Side-chain replacements in a minibinder against a putative endoribonuclease

The target is putative endoribonuclease L-PSP from leotiomyceta.

Target sequence: MSHLQYFTYPGFGDFAKEHTHYNQAVRVGDVIEVAGQGGWDCETREVEPSLIKQIDRAFDNVEHTLSLAGVGWKDVYAVKLYHTTDVTEDGVGHFVDNMRKYMPDHQPILSGIGVASLVFGMKVEIEVRAHAPPDR

Starting binder sequence: GRVYFPGLRLGGEWVPIEIQADLTQEEVSRAWRLLRRVRDAESVEEARERMRAFFGYLKEAVGDNSEAAETVDAYFTLFMREDVLVLQ

Co-folded model of the target and the binder:
């Protein structure tokens, strides 16, 4: 696996690599896999306390991570939403609104998974896979 | 390689930014953060100021790649037209 290309970014990404031993994305053949992105500020690592804004930030962080590999939400074919069990119908609705905003021209597959808790007191975390054949 | 951002809204439609250039992950990340600041602007004047910073950085990052520099200049001209700029 040392031959795979991994991606990270300054701030949260470099902190995670240094202190929790993981990268933010990896290319495996024609697939970009993005580690779960929460609603943290990518520079300060602070978690956005508002659920609605936390969801917005998580989508931004996914876009940021995808951009490192030269792809975007338009290339995403699979989404996993991890959310705490106390996330309300309004939160789920806002998540779906963001799905439409970021992927207006296609609909990916989706799993929504309720969990007891997420690290740092987060309410949502988003994992995606994108299809992006490498340039030759 | 390929540098891609979903871009900015112009006239109600997203206009992606796609450039063929070899940027490092740190350069792509910095460019993305600058683009995010454009989207967060609270006025047209603030958005235009932040667009100058974003496209200025992209121009610097593509360096001697004249084709990429021309592409950056073309996007800058397109997005700086007042009649097509829409705040997020």
């Amino acid at each position: 696996m040392s031959h795979l290309q991994y991606f990270t970014y300054p701030g949260f990404g470099d902190f995670a690599k240094e202190h929790t031993h993981y990268n933010q994305a990896v290319r495996v053949g024609d697939v970009i896999e993005v580690a779960g992105q929460g609603g943290w500020d990518c520079e300060t690592r602070e978690v956005e306390p508002s659920l609605i804004k936390q969801i917005d930030r998580a989508f931004d962080n996914v876009e940021h991570t995808l951009s490192l590999a030269g792809v975007g939400w338009k290339d995403v074919y699979a989404v996993k939403l991890y959310h705490t069990t106390d996330v309300t119908e309004d939160g789920v609705g806002h998540f779906v609104d963001n799905m439409r905003k970021y992927m207006p021209d296609h609909q990916p597959i989706l799993s929504g998974i309720g969990v007891a808790s997420l690290v740092f007191g987060m309410k949502v975390e988003i994992e995606v896979r994108a299809h992006a054949p490498p340039d030759r | 390689g390929r540098v891609y951002f979903p871009g900015l809204r112009l006239g109600g439609e997203w206009v992606p930014i796609e450039i063929q250039a070899d940027l490092t992950q740190e350069e792509v990340s910095r460019a993305w953060r600058l683009l995010r600041r454009v989207r967060d602007a609270e006025s047209v004047e603030e958005a235009r100021e932040r667009m100058r910073a974003f496209f200025g950085y992209l121009k610097e990052a593509v360096g001697d790649n004249s084709e990429a520099a021309e592409t950056v200049d073309a996007y800058f001209t397109l997005f700086m037209r007042e009649d097509v700029l829409v705040l997020q």

Every structure and binding outcome here is computed rather than measured.

1. The first template, meaning the best design so far, is the starting binder. R39→K replaces a helix 1 arginine that forms a salt bridge with target E63. Introducing it leaves predicted affinity about the same, and the template stays. Lysine keeps the bridge, so either positive side chain seems to serve.

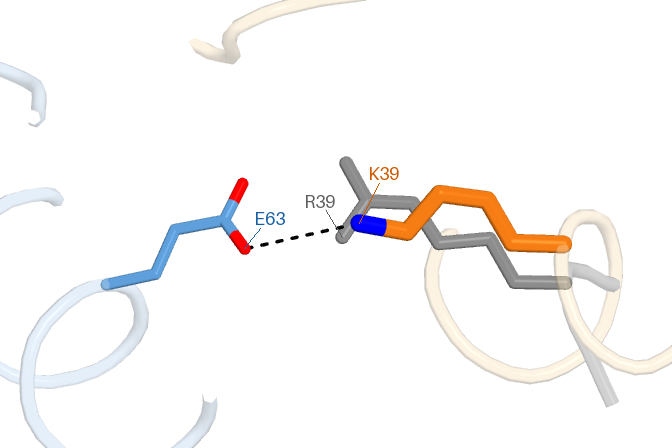
R39→K beside target E63, with the old side chain gray, the new one orange and target residues blue. Throughout, dashed lines are the polar contacts of just the one model drawn; the text follows the consensus of the predictions, so the two can differ.

2. Y4→N replaces a strand 1 tyrosine that rests against target V71, G72 and K74. The model expects binding to fall. N4 touches target G70 and V71 and makes a backbone hydrogen bond to S67, while binder F5 loses its contact with that serine. Binder P16 and E18 now reach target K74, but apparently cannot make up for the ring's broad packing surface.

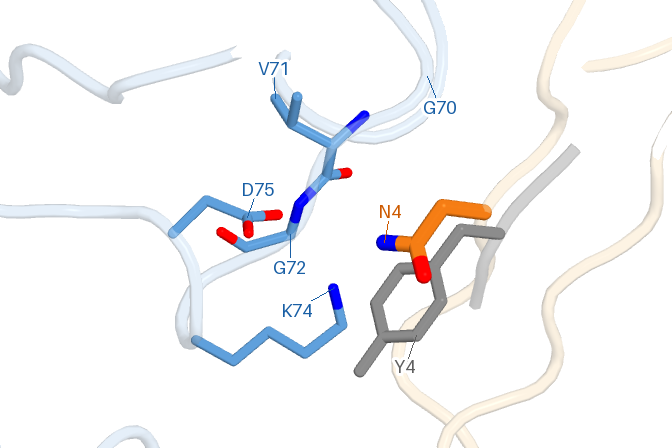
Y4→N among target G70, V71, G72 and K74.

3. P6→S + W32→H + R36→W alters a loop and helix 1. Binder P6 touches target E63, W32 hydrogen-bonds to it and lies against D60 and H64, and R36 pairs with D60. This design is predicted to underperform the template badly. S6 and H32 make hydrogen bonds, but W36 offers packing without a salt bridge, and binder Q25 loses its bonds to the target backbone. Either loss could matter, and no single replacement can be blamed.

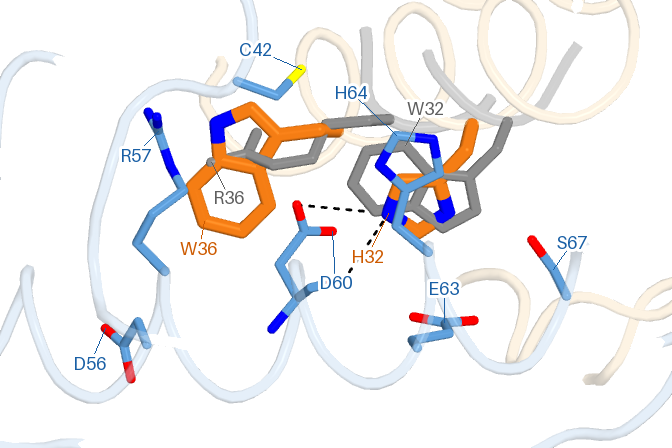
W32→H + R36→W near target R57, D60, E63 and H64.

4. Y4→W + V28→T + S29→T changes the strand 1 tyrosine and two helix 1 residues: V28 contacts target S67 and L68, and S29 hydrogen-bonds to target H64. My read is probably a large loss in affinity. The model cannot place this binder reliably, so there are no new contacts to explain the loss.

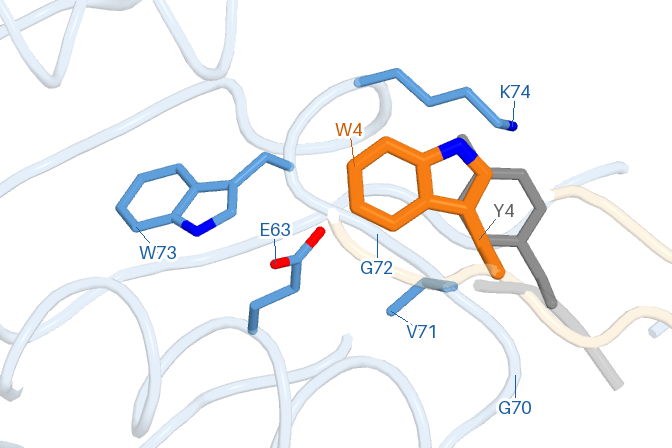
Y4→W near target V71, G72 and K74.

5. Q25→R + R33→G + R39→Y changes three polar contacts on helix 1. Q25 hydrogen-bonds to the backbone of target Y6 and T8 and touches F7, while R33 and R39 pair with target E43 and E63. Introducing these replacements sharply decreases predicted affinity. The binding geometry is uncertain, though removing both arginines plausibly costs attraction to the glutamates.

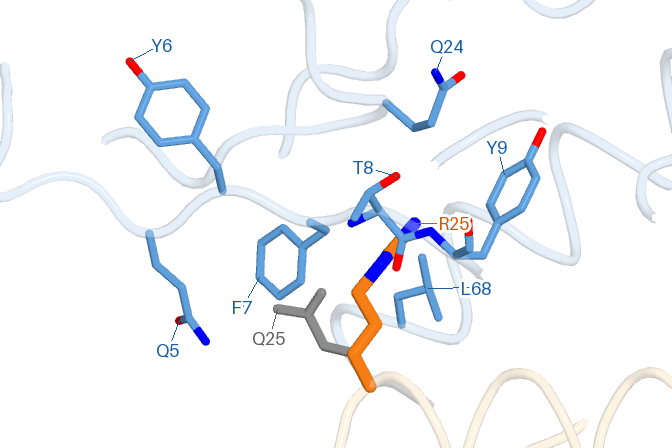
Q25→R laid onto the template's pose, near target Y6, F7 and T8.

6. Y4→R puts a positive charge in place of the ring lying against target V71, G72 and K74. The model expects binding to fall steeply. R4 forms a salt bridge with target D75 but sits near the positive K74, and binder F5 again leaves target S67. As with asparagine, lost aromatic packing is a likely cause, perhaps compounded here by repulsion.

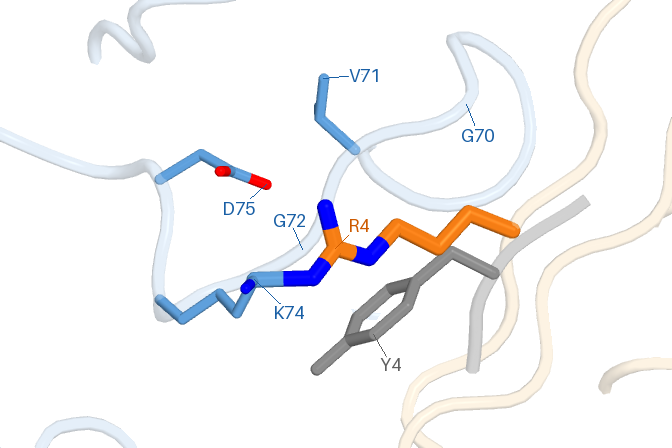
Y4→R near target G70, K74 and D75.

7. Q25→H replaces only the glutamine that bonds to the backbone of target Y6 and T8. In the prediction, this binder falls far short of the template. Histidine still touches target F7 but makes neither hydrogen bond. Glutamine's flexible amide can donate and accept at once, and the ring probably cannot reproduce that geometry.

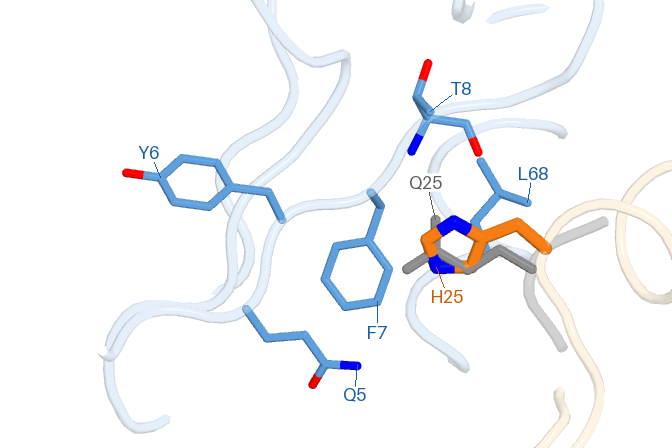
Q25→H beside target Y6, F7 and T8.

8. P6→E + Q25→Y + S29→R changes the residues that meet target E63, the Y6 to T8 stretch and H64, respectively. I read the prediction as a large loss in affinity. No dependable pose emerges. Losing the glutamine's amide, placing an acid near target E63 and crowding the small serine's site are all possible causes.

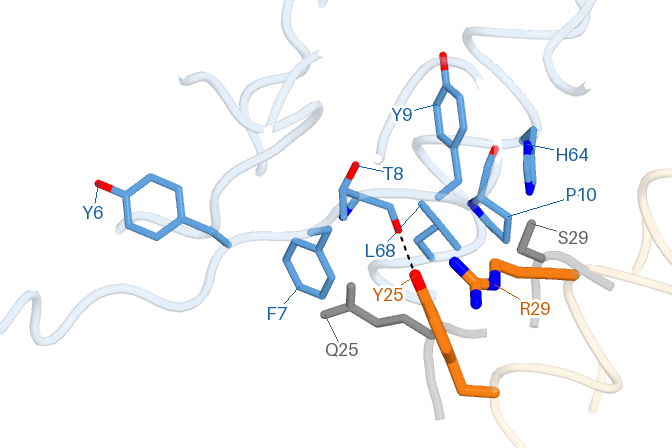
Q25→Y + S29→R near target Y6, F7, T8 and H64.

9. Q25→E + R33→Q + R36→Q replaces the backbone-binding glutamine and the arginines paired with target E43 and D60. Introducing the set greatly decreases computed affinity. The new contacts are unresolved, but charged glutamate cannot donate a side-chain hydrogen bond and glutamine cannot form a salt bridge, so all three sites may suffer.

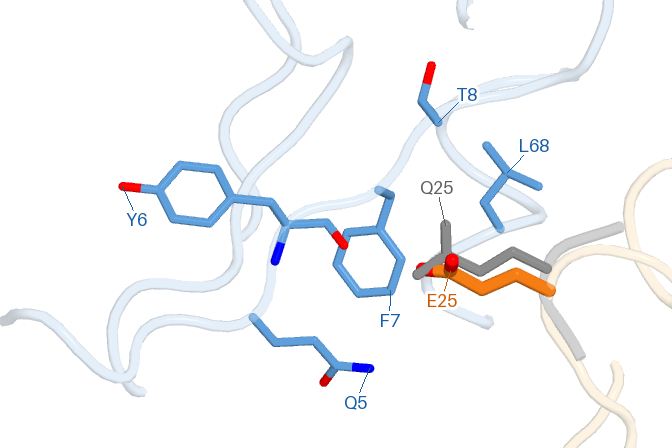
Q25→E beside target Y6, F7 and T8.

10. R2→E + V28→E + R39→N makes the binder more negative. R2 bonds to the backbone of target G70 near K74, V28 rests on target S67 and L68, and R39 pairs with target E63. The model expects binding to fall a long way. It finds no convincing arrangement of the complex; pressing a charge against target L68 may be one cost.

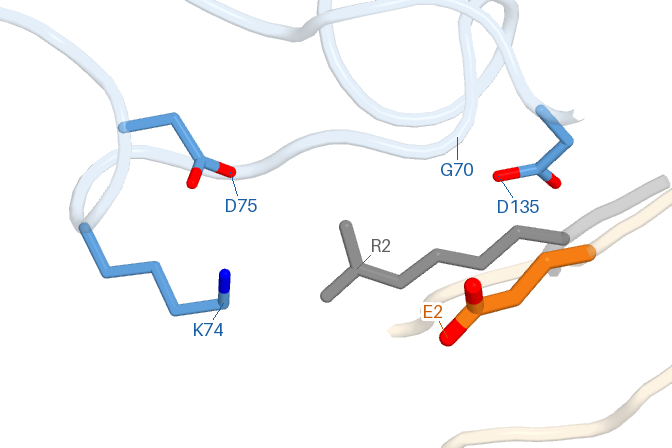
R2→E laid onto the template's pose, near target G70, K74 and D75.

11. S29→N + W32→Q + R33→N changes the middle of helix 1, which contacts target H64, D60, E63 and E43. This binder is predicted to trail the template by a wide margin. Its placement is uncertain, but giving up both a large ring and a salt bridge plausibly contributes.

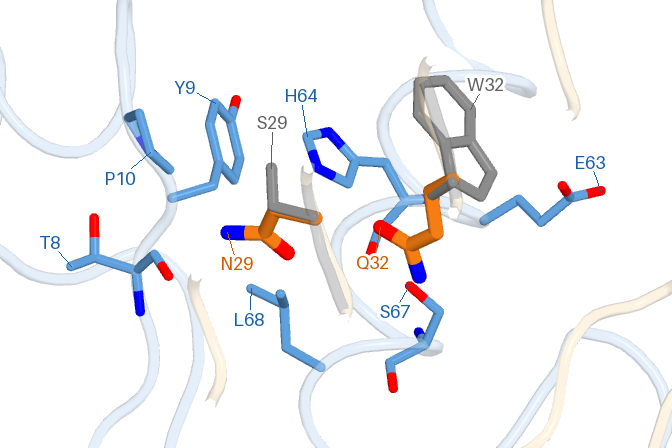
S29→N + W32→Q laid onto the template's pose, near target E63, H64 and S67.

12. R9→K + R36→K + A53→P includes one interface residue, R36, which pairs with target D60. Binder R9 in strand 2 and A53 in helix 2 make no lasting contact with the target. My read is probably a gain in affinity, and this design becomes the template. K36 keeps the packing and salt bridge, while K9 and P53 add no steady contact. The contacts do not explain the gain, so credit belongs to the set.

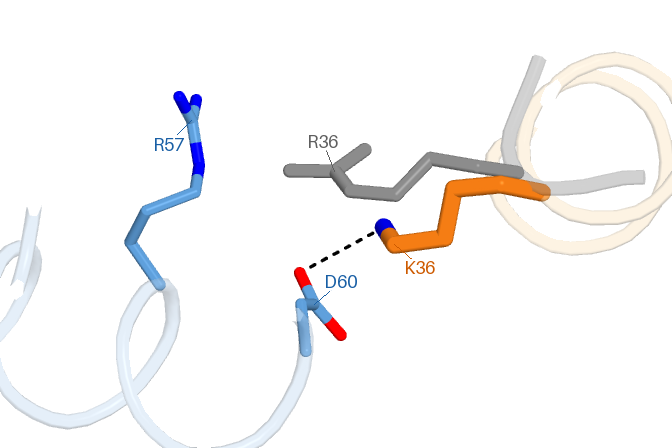
R36→K beside target R57 and D60.

13. P6→N replaces the loop proline that touches target E63. Introducing it increases predicted affinity, and it joins the template. N6 keeps that contact, while binder W14 in strand 3 now hydrogen-bonds to the backbone of target K101 and lies against Y102 and P104. Releasing proline's backbone constraint may let this region settle onto the target.

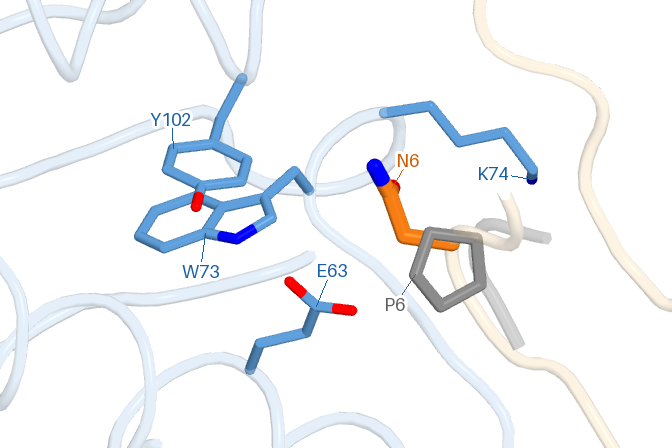
P6→N near target E63, W73, K74 and Y102.

14. R2→M + N6→I + Q88→R changes the arginine bonded to target G70, the asparagine on target E63, and the terminal glutamine, which in this template touches target K101. The model expects binding to fall. M2 only grazes the target, and R88 has no stable partner. I6 adds a backbone hydrogen bond to target E63 and reaches Y102, but binder W14 loses target Y102 and P104. The scattered losses probably outweigh the additions.

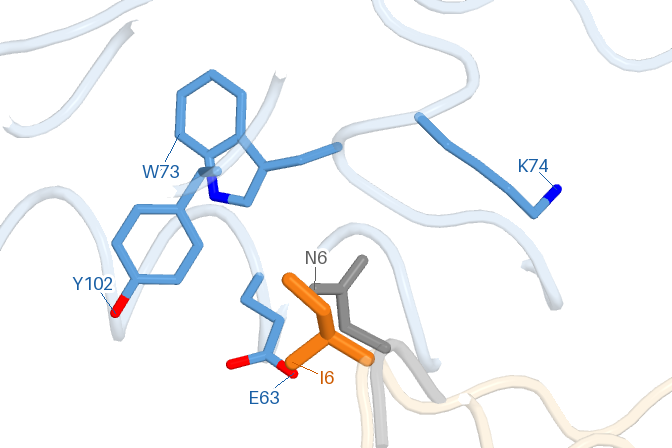
N6→I near target E63 and Y102.

15. R33→H + K36→E + Q88→K replaces the salt-bridge partners of target E43 and D60, along with the glutamine on target K101. This binder is predicted to underperform the template. H33 shifts to target C42 and H64, E36 pairs with target R57 but lies near the negative D60, and K88 holds no contact. The new bridge seems insufficient to replace the original two, although the effects cannot be separated.

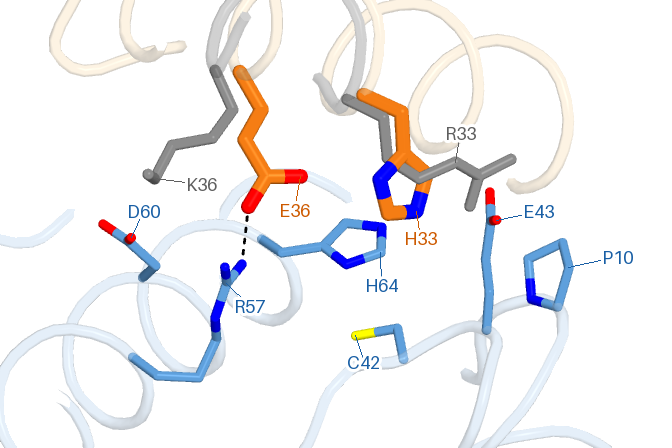
R33→H + K36→E among target C42, E43, R57, D60 and H64.

16. Q25→I puts a hydrophobic side chain where glutamine bonds to the backbone of target Y6 and T8. I read the prediction as a probable loss in affinity. I25 nestles against target F7 and L68 but cannot make those bonds, and binder R2 loses its bond to target G70. As with histidine, packing alone appears a poor substitute for the amide.

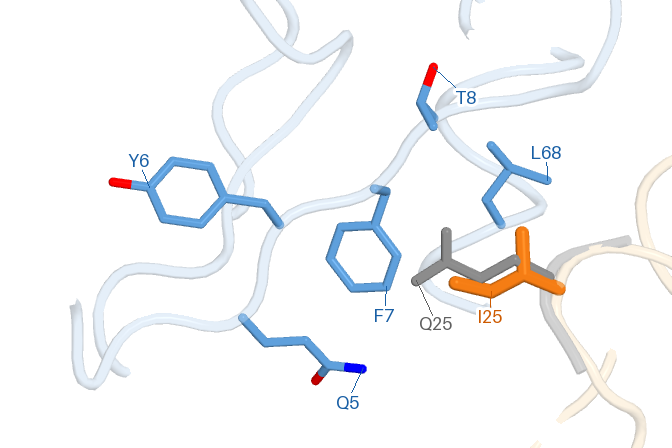
Q25→I near target Y6, F7, T8 and L68.

The best overall is design 13, which carries R9→K + R36→K + A53→P together with P6→N. It is predicted to bind far better than the starting binder, with a confidently modelled interface.

Final binder sequence: GRVYFNGLKLGGEWVPIEIQADLTQEEVSRAWRLLKRVRDAESVEEARERMRPFFGYLKEAVGDNSEAAETVDAYFTLFMREDVLVLQ

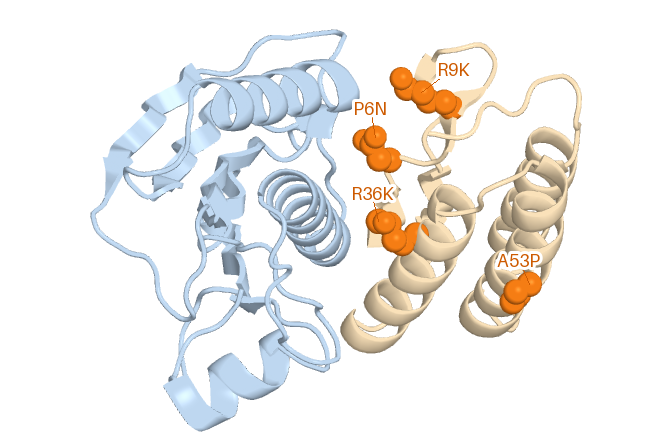
The final complex, with the target pale blue, the binder pale orange and side chains that differ from the start as orange spheres.

The predictions favor a binder whose helix 1 presents glutamine at 25 to the backbone of target Y6 and T8, and positive side chains at 33, 36 and 39 to target E43, D60 and E63. Lysine serves at the last two. Between these sites, they favor keeping hydrophobic V28, small polar S29 and aromatic W32 around target H64, S67 and L68, although these three, like positions 33 and 36, are changed only in combinations.

Outside the helix, the favored binder has tyrosine at 4 against target G70, V71, G72 and K74, arginine at 2 bonded to the target backbone, and asparagine at 6, with W14 reaching target K101, Y102 and P104. The predictions argue against trading the hydrogen bonds of binder Q25 for packing, replacing its Y4 with a small polar or positive side chain, or stripping positive charge from the helix face that meets the target's acids.